# Nanobody design review: an Mrr-like N-terminal domain

The starting design is a 126-residue nanobody that the modelling cannot place on its target with any confidence. That target is a restriction system protein Mrr-like N-terminal domain-containing protein from Candidatus Muproteobacteria, possibly just one domain of it. All structures and outcomes here are model predictions, not experimental results.

Target sequence: MNERRFVKQYAKSLSGGPKKFVAILAYLAKGDTSKEVSLNEIEQLWNRTSSKALLGMKFNRFFPTTAKEHGWVNSRKRGLYSLDRSWKDIFSND

Starting nanobody: EVQLVESGGGLVQPGGSLRLSCAASGRTFDLVNMAWFRQAPGQEREFVAGIALFINLTLYADSVRGRFTNSRDNSKNTLYLQMNSLRAEDTAVYYCAAAENYSRKKQYSPSGYDYWGQGTLVTVSS

Folding the sequences together gives this model.
Amino acid sequence: MNERRFVKQYAKSLSGGPKKFVAILAYLAKGDTSKEVSLNEIEQLWNRTSSKALLGMKFNRFFPTTAKEHGWVNSRKRGLYSLDRSWKDIFSND
Amino acid sequence: EVQLVESGGGLVQPGGSLRLSCAASGRTFDLVNMAWFRQAPGQEREFVAGIALFINLTLYADSVRGRFTNSRDNSKNTLYLQMNSLRAEDTAVYYCAAAENYSRKKQYSPSGYDYWGQGTLVTVSS
């Protein structure tokens, strides 16, 4: 599945940038909680898919911070993110 | 057009196990979500387990969490439901369903799915 179709199907309907950040990370990591993904790669994908028909918002530097605060993602090294095992909670309840 | 064929139902004692299979055929390229639903006599169809095919996101109804496991084979066109520690309340016709569009709001509802199998009966009885 290409990134535009993924964003349309899974990320567009999420409430807020932090959940959308987690979804982009999940796409790039292919759901593997042991895989680390660079913030730069996440941001590049975000920028390619930020249009109103897709993500519908610009990337904000606080989205990764907020996602960490919710416990959906981890960052052991500066600029690298991985999915926490709880990351799927972004798709429940709203 | 997509065809879904379930198999693996049968009679089993409480505490037993079964593995259901759902074979998808036809224009399966556009499928993004698959799920198992079940329907007991006099009840509406209820969600059992689902999978978002491209991120391998698995979801379970609370009543089956820890007992049932969704999985796929390498072909990605066959969905399995491993059912362990079966109980009398698991008795139902089990349906496979598939969708071309993911809907977070409708993924737990029959209305979120475009294609349905004929069902396979699971009976849990002493």

Numbering is sequential along each chain, not by an antibody scheme. Each step mutates the working design, the best nanobody so far, and is compared with it.

## F54H

With F54H in CDR2, the nanobody is predicted to bind about as well as the working design. Phe54 has no reliable placement, while His54 rests against target Met1. That contact at the tip of the chain brings no evident advantage, so Phe54 stays.

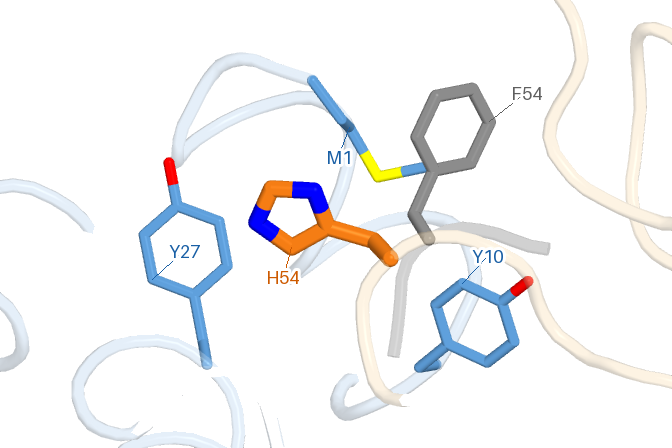
F54H near target Met1, Tyr10 and Tyr27, with the old side chain gray, the new one orange and target residues blue. Here and below, any dashes link polar atoms that lie close in one sampled model; only those that persist from model to model count as bonds in the text.

## Y102M

Checked in silico, Y102M in CDR3 looks like a downgrade. Neither the tyrosine nor the methionine version docks convincingly, so no contacts explain the difference. Tyr102 stays.

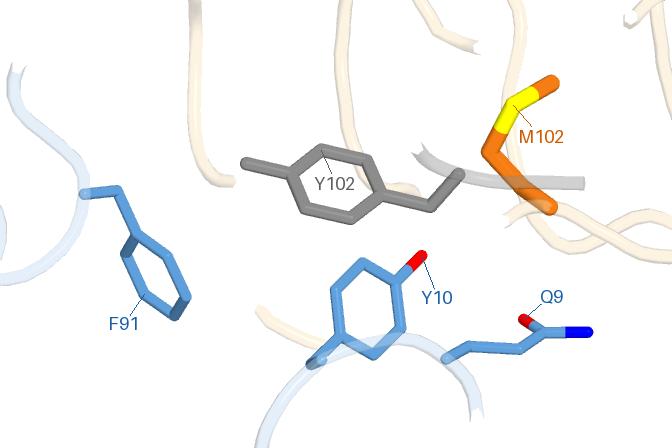
Y102M with target Gln9, Tyr10 and Phe91.

## F54M

F54M is likely to be highly beneficial for binding. The previously unplaced nanobody now has a defined pose, with Met54 against Asn2, Phe6 and Tyr10 along a target helix. A flexible, nonpolar chain may fit this aromatic surface better than the rigid ring of phenylalanine or histidine. Met54 enters the working design.

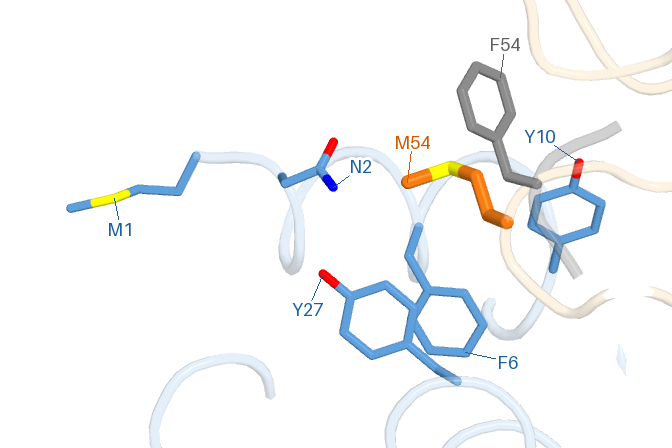
F54M with target Met1, Asn2, Phe6, Tyr10 and Tyr27.

## N101K

If N101K goes into CDR3, predicted binding falls below that of the working design. Asn101 hydrogen-bonds to target Gln9, whereas Lys101 only grazes it. The short amide seems to suit this partner better than a long, charged chain, and it is kept.

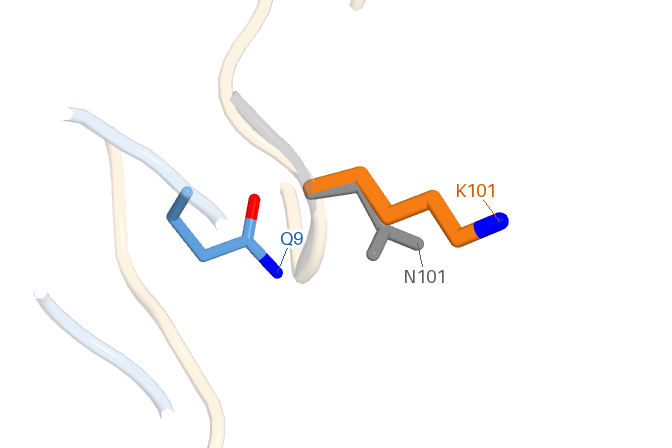
N101K beside target Gln9.

## T58I

In the model, T58I in CDR2 looks like an upgrade. Thr58 hydrogen-bonds to target Lys88, and Ile58 holds that partner through its backbone, so the hydroxyl appears dispensable. Binder Tyr102 gains packing on target Phe91, while hydrogen bonds from binder Asn56 to the target's Lys30 backbone and from the binder's Glu100 backbone to target Arg5 disappear. The extra aromatic packing may outweigh those losses. Ile58 is carried forward with Met54.

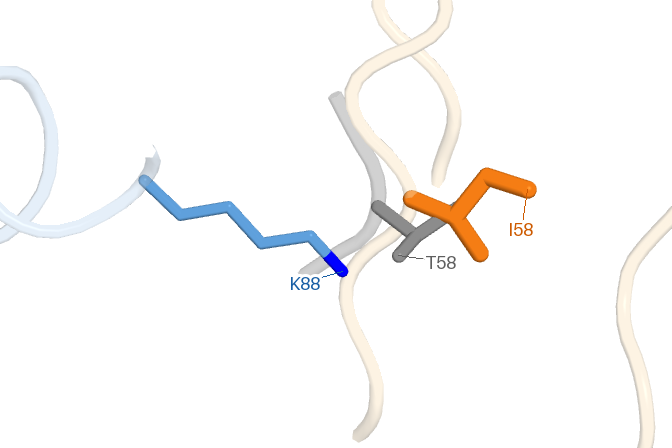
T58I beside target Lys88.

## I55A

I55A in CDR2 is expected to be very detrimental to binding. Ile55 packs among target Phe6, Tyr10, Ala26, Tyr27, Trp87 and Phe91, and makes a backbone-to-backbone hydrogen bond with target Gly31. With alanine, the pose becomes uncertain. A methyl group probably cannot fill this hydrophobic pocket, which suggests that Ile55 anchors the interface. It stays.

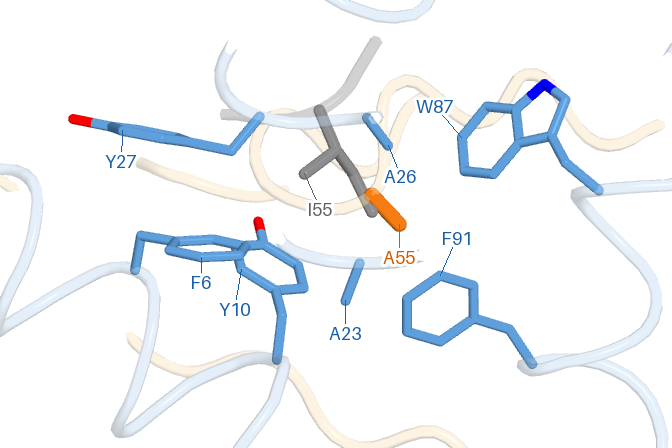
I55A laid onto the earlier design's pose, among target Phe6, Tyr10, Ala23, Ala26, Tyr27, Trp87 and Phe91.

## V32L

With V32L in CDR1, the working design remains the better predicted binder. Val32 packs on target Gln9, and its backbone hydrogen-bonds to target Tyr10, but Leu32 holds no consistent contact. Binder Leu31 and Glu100 pick up target Arg5, and binder Asn33 bonds to target Tyr10. However, binder Met54 loses target Asn2, binder Ile55 loses target Ala26, and the salt bridge from binder Arg104 to target Asp94 breaks. The longer side chain may disturb a close fit.

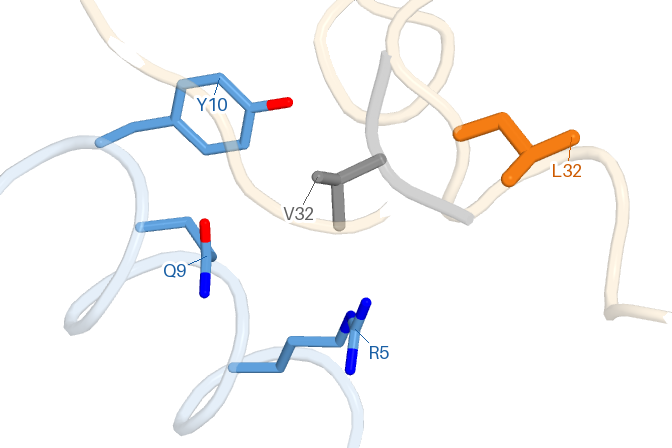
V32L with target Arg5, Gln9 and Tyr10.

## Y102S

Modelled, Y102S looks like a major downgrade. In the working design, Tyr102 lies against target Tyr10 and Phe91, with its backbone hydrogen-bonded to target Gln9. The serine variant has no dependable pose. A hydroxyl on so short a side chain is apparently no substitute for tyrosine.

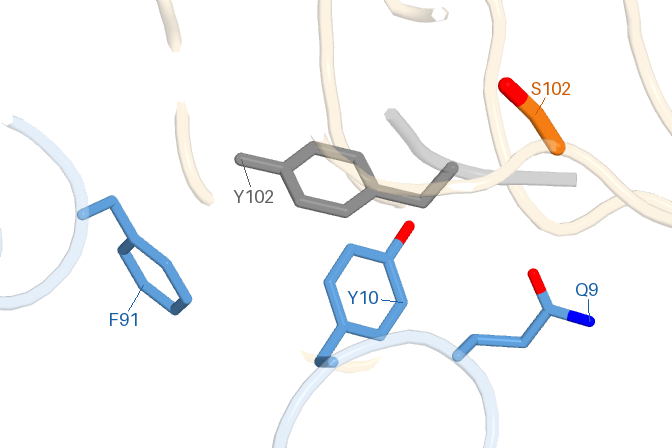
Y102S with target Gln9, Tyr10 and Phe91.

## A52N

A52N in CDR2 is likely to harm binding severely. Alanine and asparagine both pack on target Tyr10, but the surroundings change. Binder Val32 leaves target Gln9, binder Ile55 leaves target Tyr10, and binder Ile58 loses its bond to target Lys88. Only the bond from the binder's Glu100 backbone to target Arg5 is gained. The larger, polar side chain probably crowds a spot suited to a methyl group, so Ala52 stays.

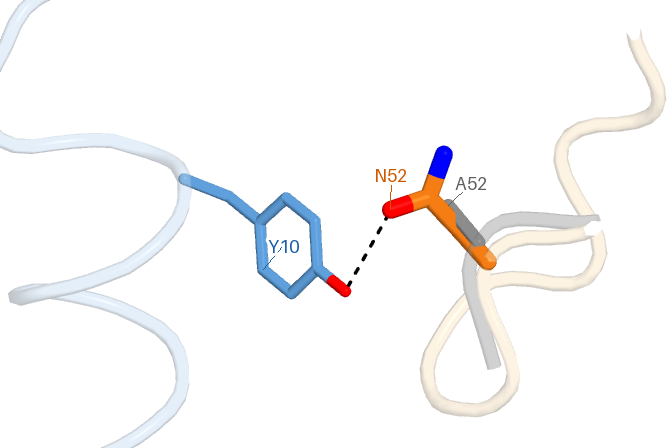
A52N against target Tyr10.

## V32F

If V32F goes ahead, the nanobody is predicted to bind less well. Phe32 keeps neither of valine's steady contacts with target Gln9 and Tyr10. As with leucine here, binder Met54 loses target Asn2 and binder Ile55 loses target Ala26. Two larger side chains giving the same pattern suggest limited room, and Val32 is retained.

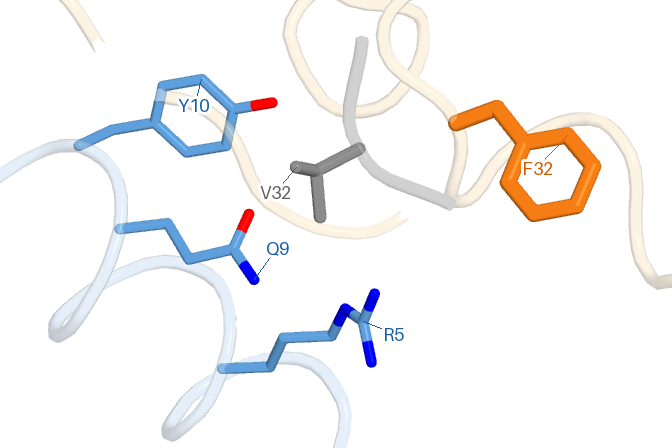
V32F with target Arg5, Gln9 and Tyr10.

## L31Q

Computationally, L31Q in CDR1 looks like a steep downgrade. Leu31 only brushes target Arg5, yet glutamine leaves the nanobody without a reliable pose. So light a contact does not explain the loss, though leucine might support the loop's shape. Leu31 stays.

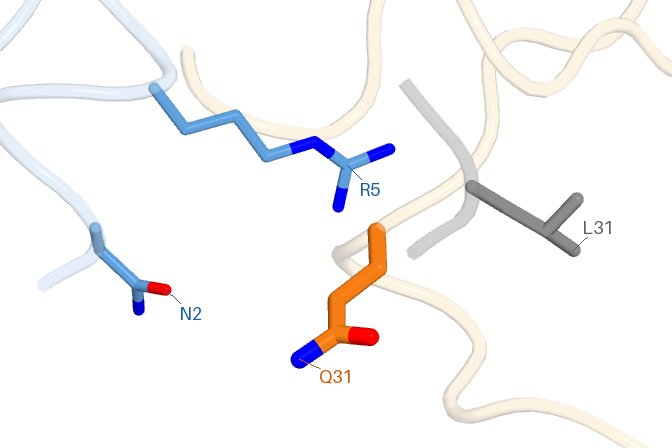
L31Q near target Asn2 and Arg5.

## Y102L

Y102L is predicted to be strongly detrimental to binding. Leu102 keeps the backbone bond to target Gln9 but loses tyrosine's packing on target Tyr10 and Phe91, and the pose shifts. Binder Asn33 and Arg104 gain contacts with target Tyr10, while binder Ile55, Leu57 and Ile58 lose target Tyr10, Trp87 and Lys88, respectively. Hydrophobicity alone seems insufficient here, and the mutation is dropped.

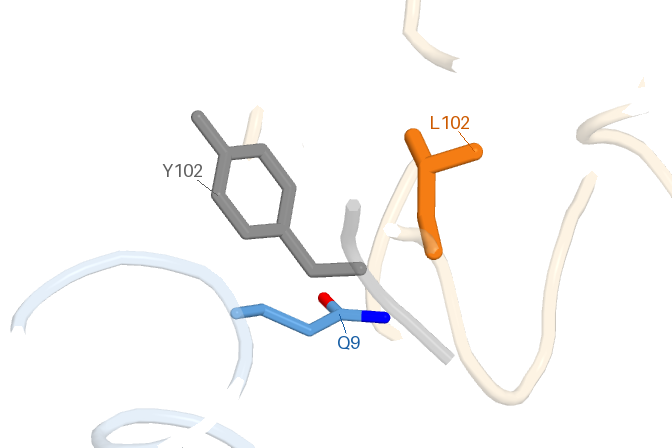
Y102L beside target Gln9, with the old binder laid onto the new pose.

## N56E

With N56E in CDR2, the working design is by far the better predicted binder. Asn56 skims target Lys30, Gly31 and Trp87. Glu56 makes a backbone hydrogen bond to target Lys88, but no salt bridge to either lysine. Binder Met54 slides from target Asn2 to Met1, and binder Ile55 loses target Ala26 and Tyr27. The longer side chain may unsettle the neighboring anchor, so Asn56 stays.

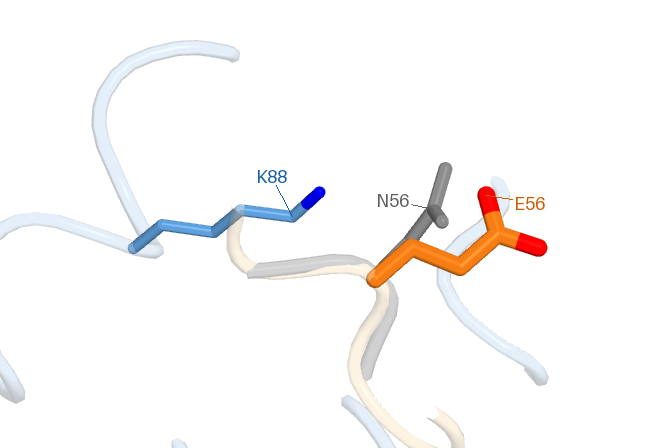
N56E beside target Lys88, with the old binder laid onto the new pose.

## Y102F

Checked in silico, Y102F looks like a large downgrade. Phe102 still packs on target Tyr10 but loses target Phe91 and the backbone bond to target Gln9. Binder Ile55 loses target Tyr10 and binder Ile58 loses target Lys88, while binder Asn33 and Glu100 gain bonds to target Tyr10 and Arg5, respectively. Only a hydroxyl has been removed, and the model shows no hydrogen bond from it to the target, so its role is unclear. Tyr102 is kept.

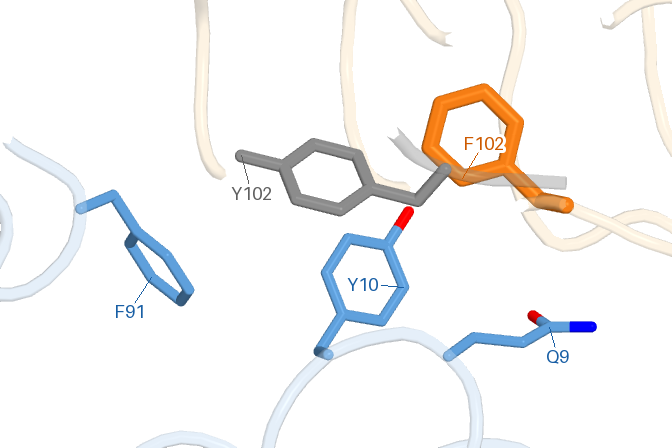
Y102F with target Gln9, Tyr10 and Phe91.

## Y102R

Y102R is likely to weaken binding sharply. Tyrosine's contacts with target Gln9, Tyr10 and Phe91 give way to an uncertain pose. With methionine, serine, leucine and phenylalanine also faring worse, the position seems to need tyrosine's whole shape, ring and hydroxyl together.

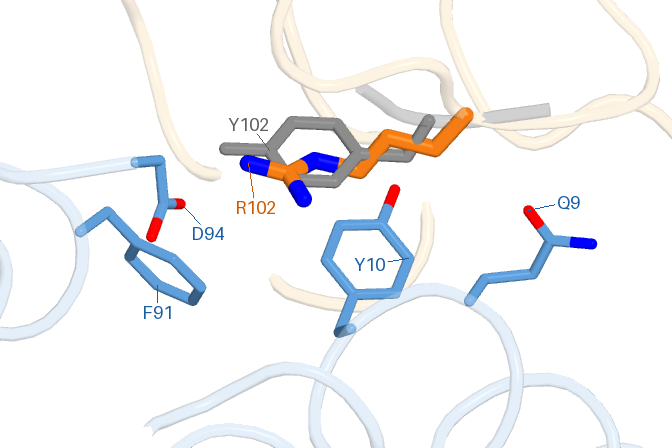
Y102R with target Gln9, Tyr10, Phe91 and Asp94.

## N56H

If N56H goes ahead, predicted binding drops far below that of the working design. His56 packs on target Lys30, which asparagine only skims, but binder Ile58 loses its backbone bond to target Lys88. Like glutamate, histidine adds a contact of its own while a neighbor loses ground, suggesting that this stretch of CDR2 tolerates extra bulk poorly. Asn56 stays.

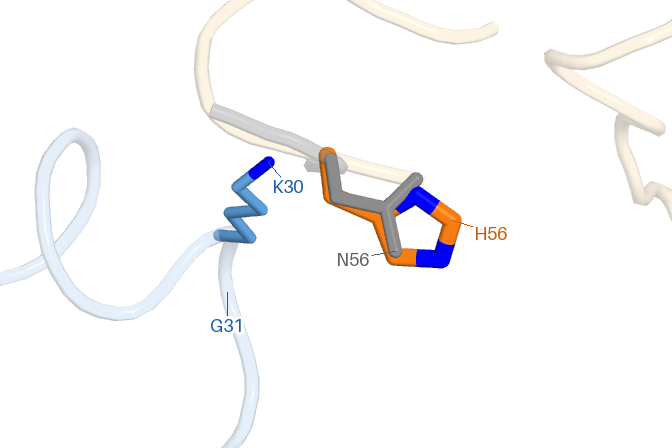
N56H beside target Lys30 and Gly31.

## F29D

In the model, F29D in CDR1 looks like an upgrade. Phe29 makes only glancing contact with target Arg5, and Asp29 has no persistent target contact, so direct interactions do not explain the gain. A negative charge near the target's basic N-terminal helix might help, as might removing a little-used hydrophobic ring. Asp29 joins the working design.

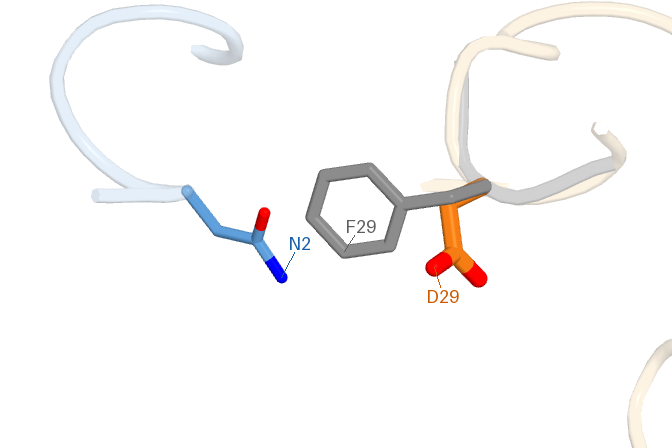
F29D near target Asn2.

## The resulting design

The best design overall carries F29D, F54M and T58I. It is predicted to bind far better than the starting nanobody, with a confidently modelled interface.

Final nanobody: EVQLVESGGGLVQPGGSLRLSCAASGRTDDLVNMAWFRQAPGQEREFVAGIALMINLILYADSVRGRFTNSRDNSKNTLYLQMNSLRAEDTAVYYCAAAENYSRKKQYSPSGYDYWGQGTLVTVSS

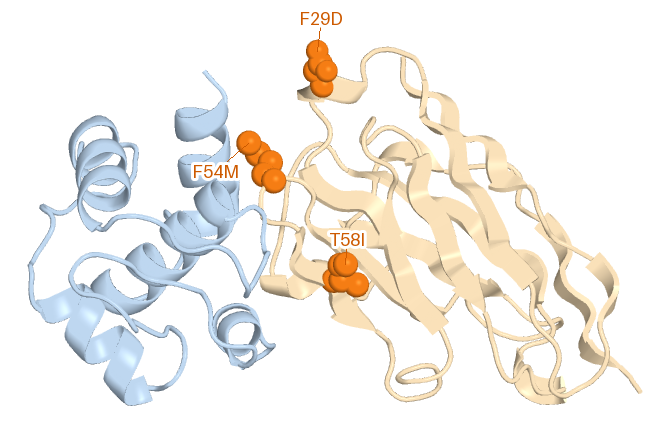
The final complex, with the target pale blue, the binder pale orange and side chains that differ from the start as orange spheres.

## What this target wants

The predictions favor nonpolar packing on the target's helical patch of Phe6, Tyr10, Ala26, Tyr27, Trp87 and Phe91. On the binder, Ile55 supplies the central branched side chain, flexible Met54 lies beside it, and Leu57 covers target Trp87, Lys88 and Phe91. Binder position 102 favors tyrosine over every alternative tried. Around target Tyr10, the preference is for compact binder residues, Val32 and Ala52.

Polar contacts border this core. Binder Asn101 offers a short amide to target Gln9, and binder Arg104 forms a salt bridge with target Asp94. The backbones of binder Asp30 and Glu100 bond to target Arg5, and that of binder Ile58 to target Lys88. At binder position 29, aspartate is preferred to phenylalanine.

The predictions argue against shrinking binder Ile55, replacing Tyr102, enlarging positions 32, 52 or 56, or placing glutamine at 31 or lysine at 101. Even a residue with little target contact can matter, and a new contact is a poor trade when it loosens the packing around the binder's Ile55.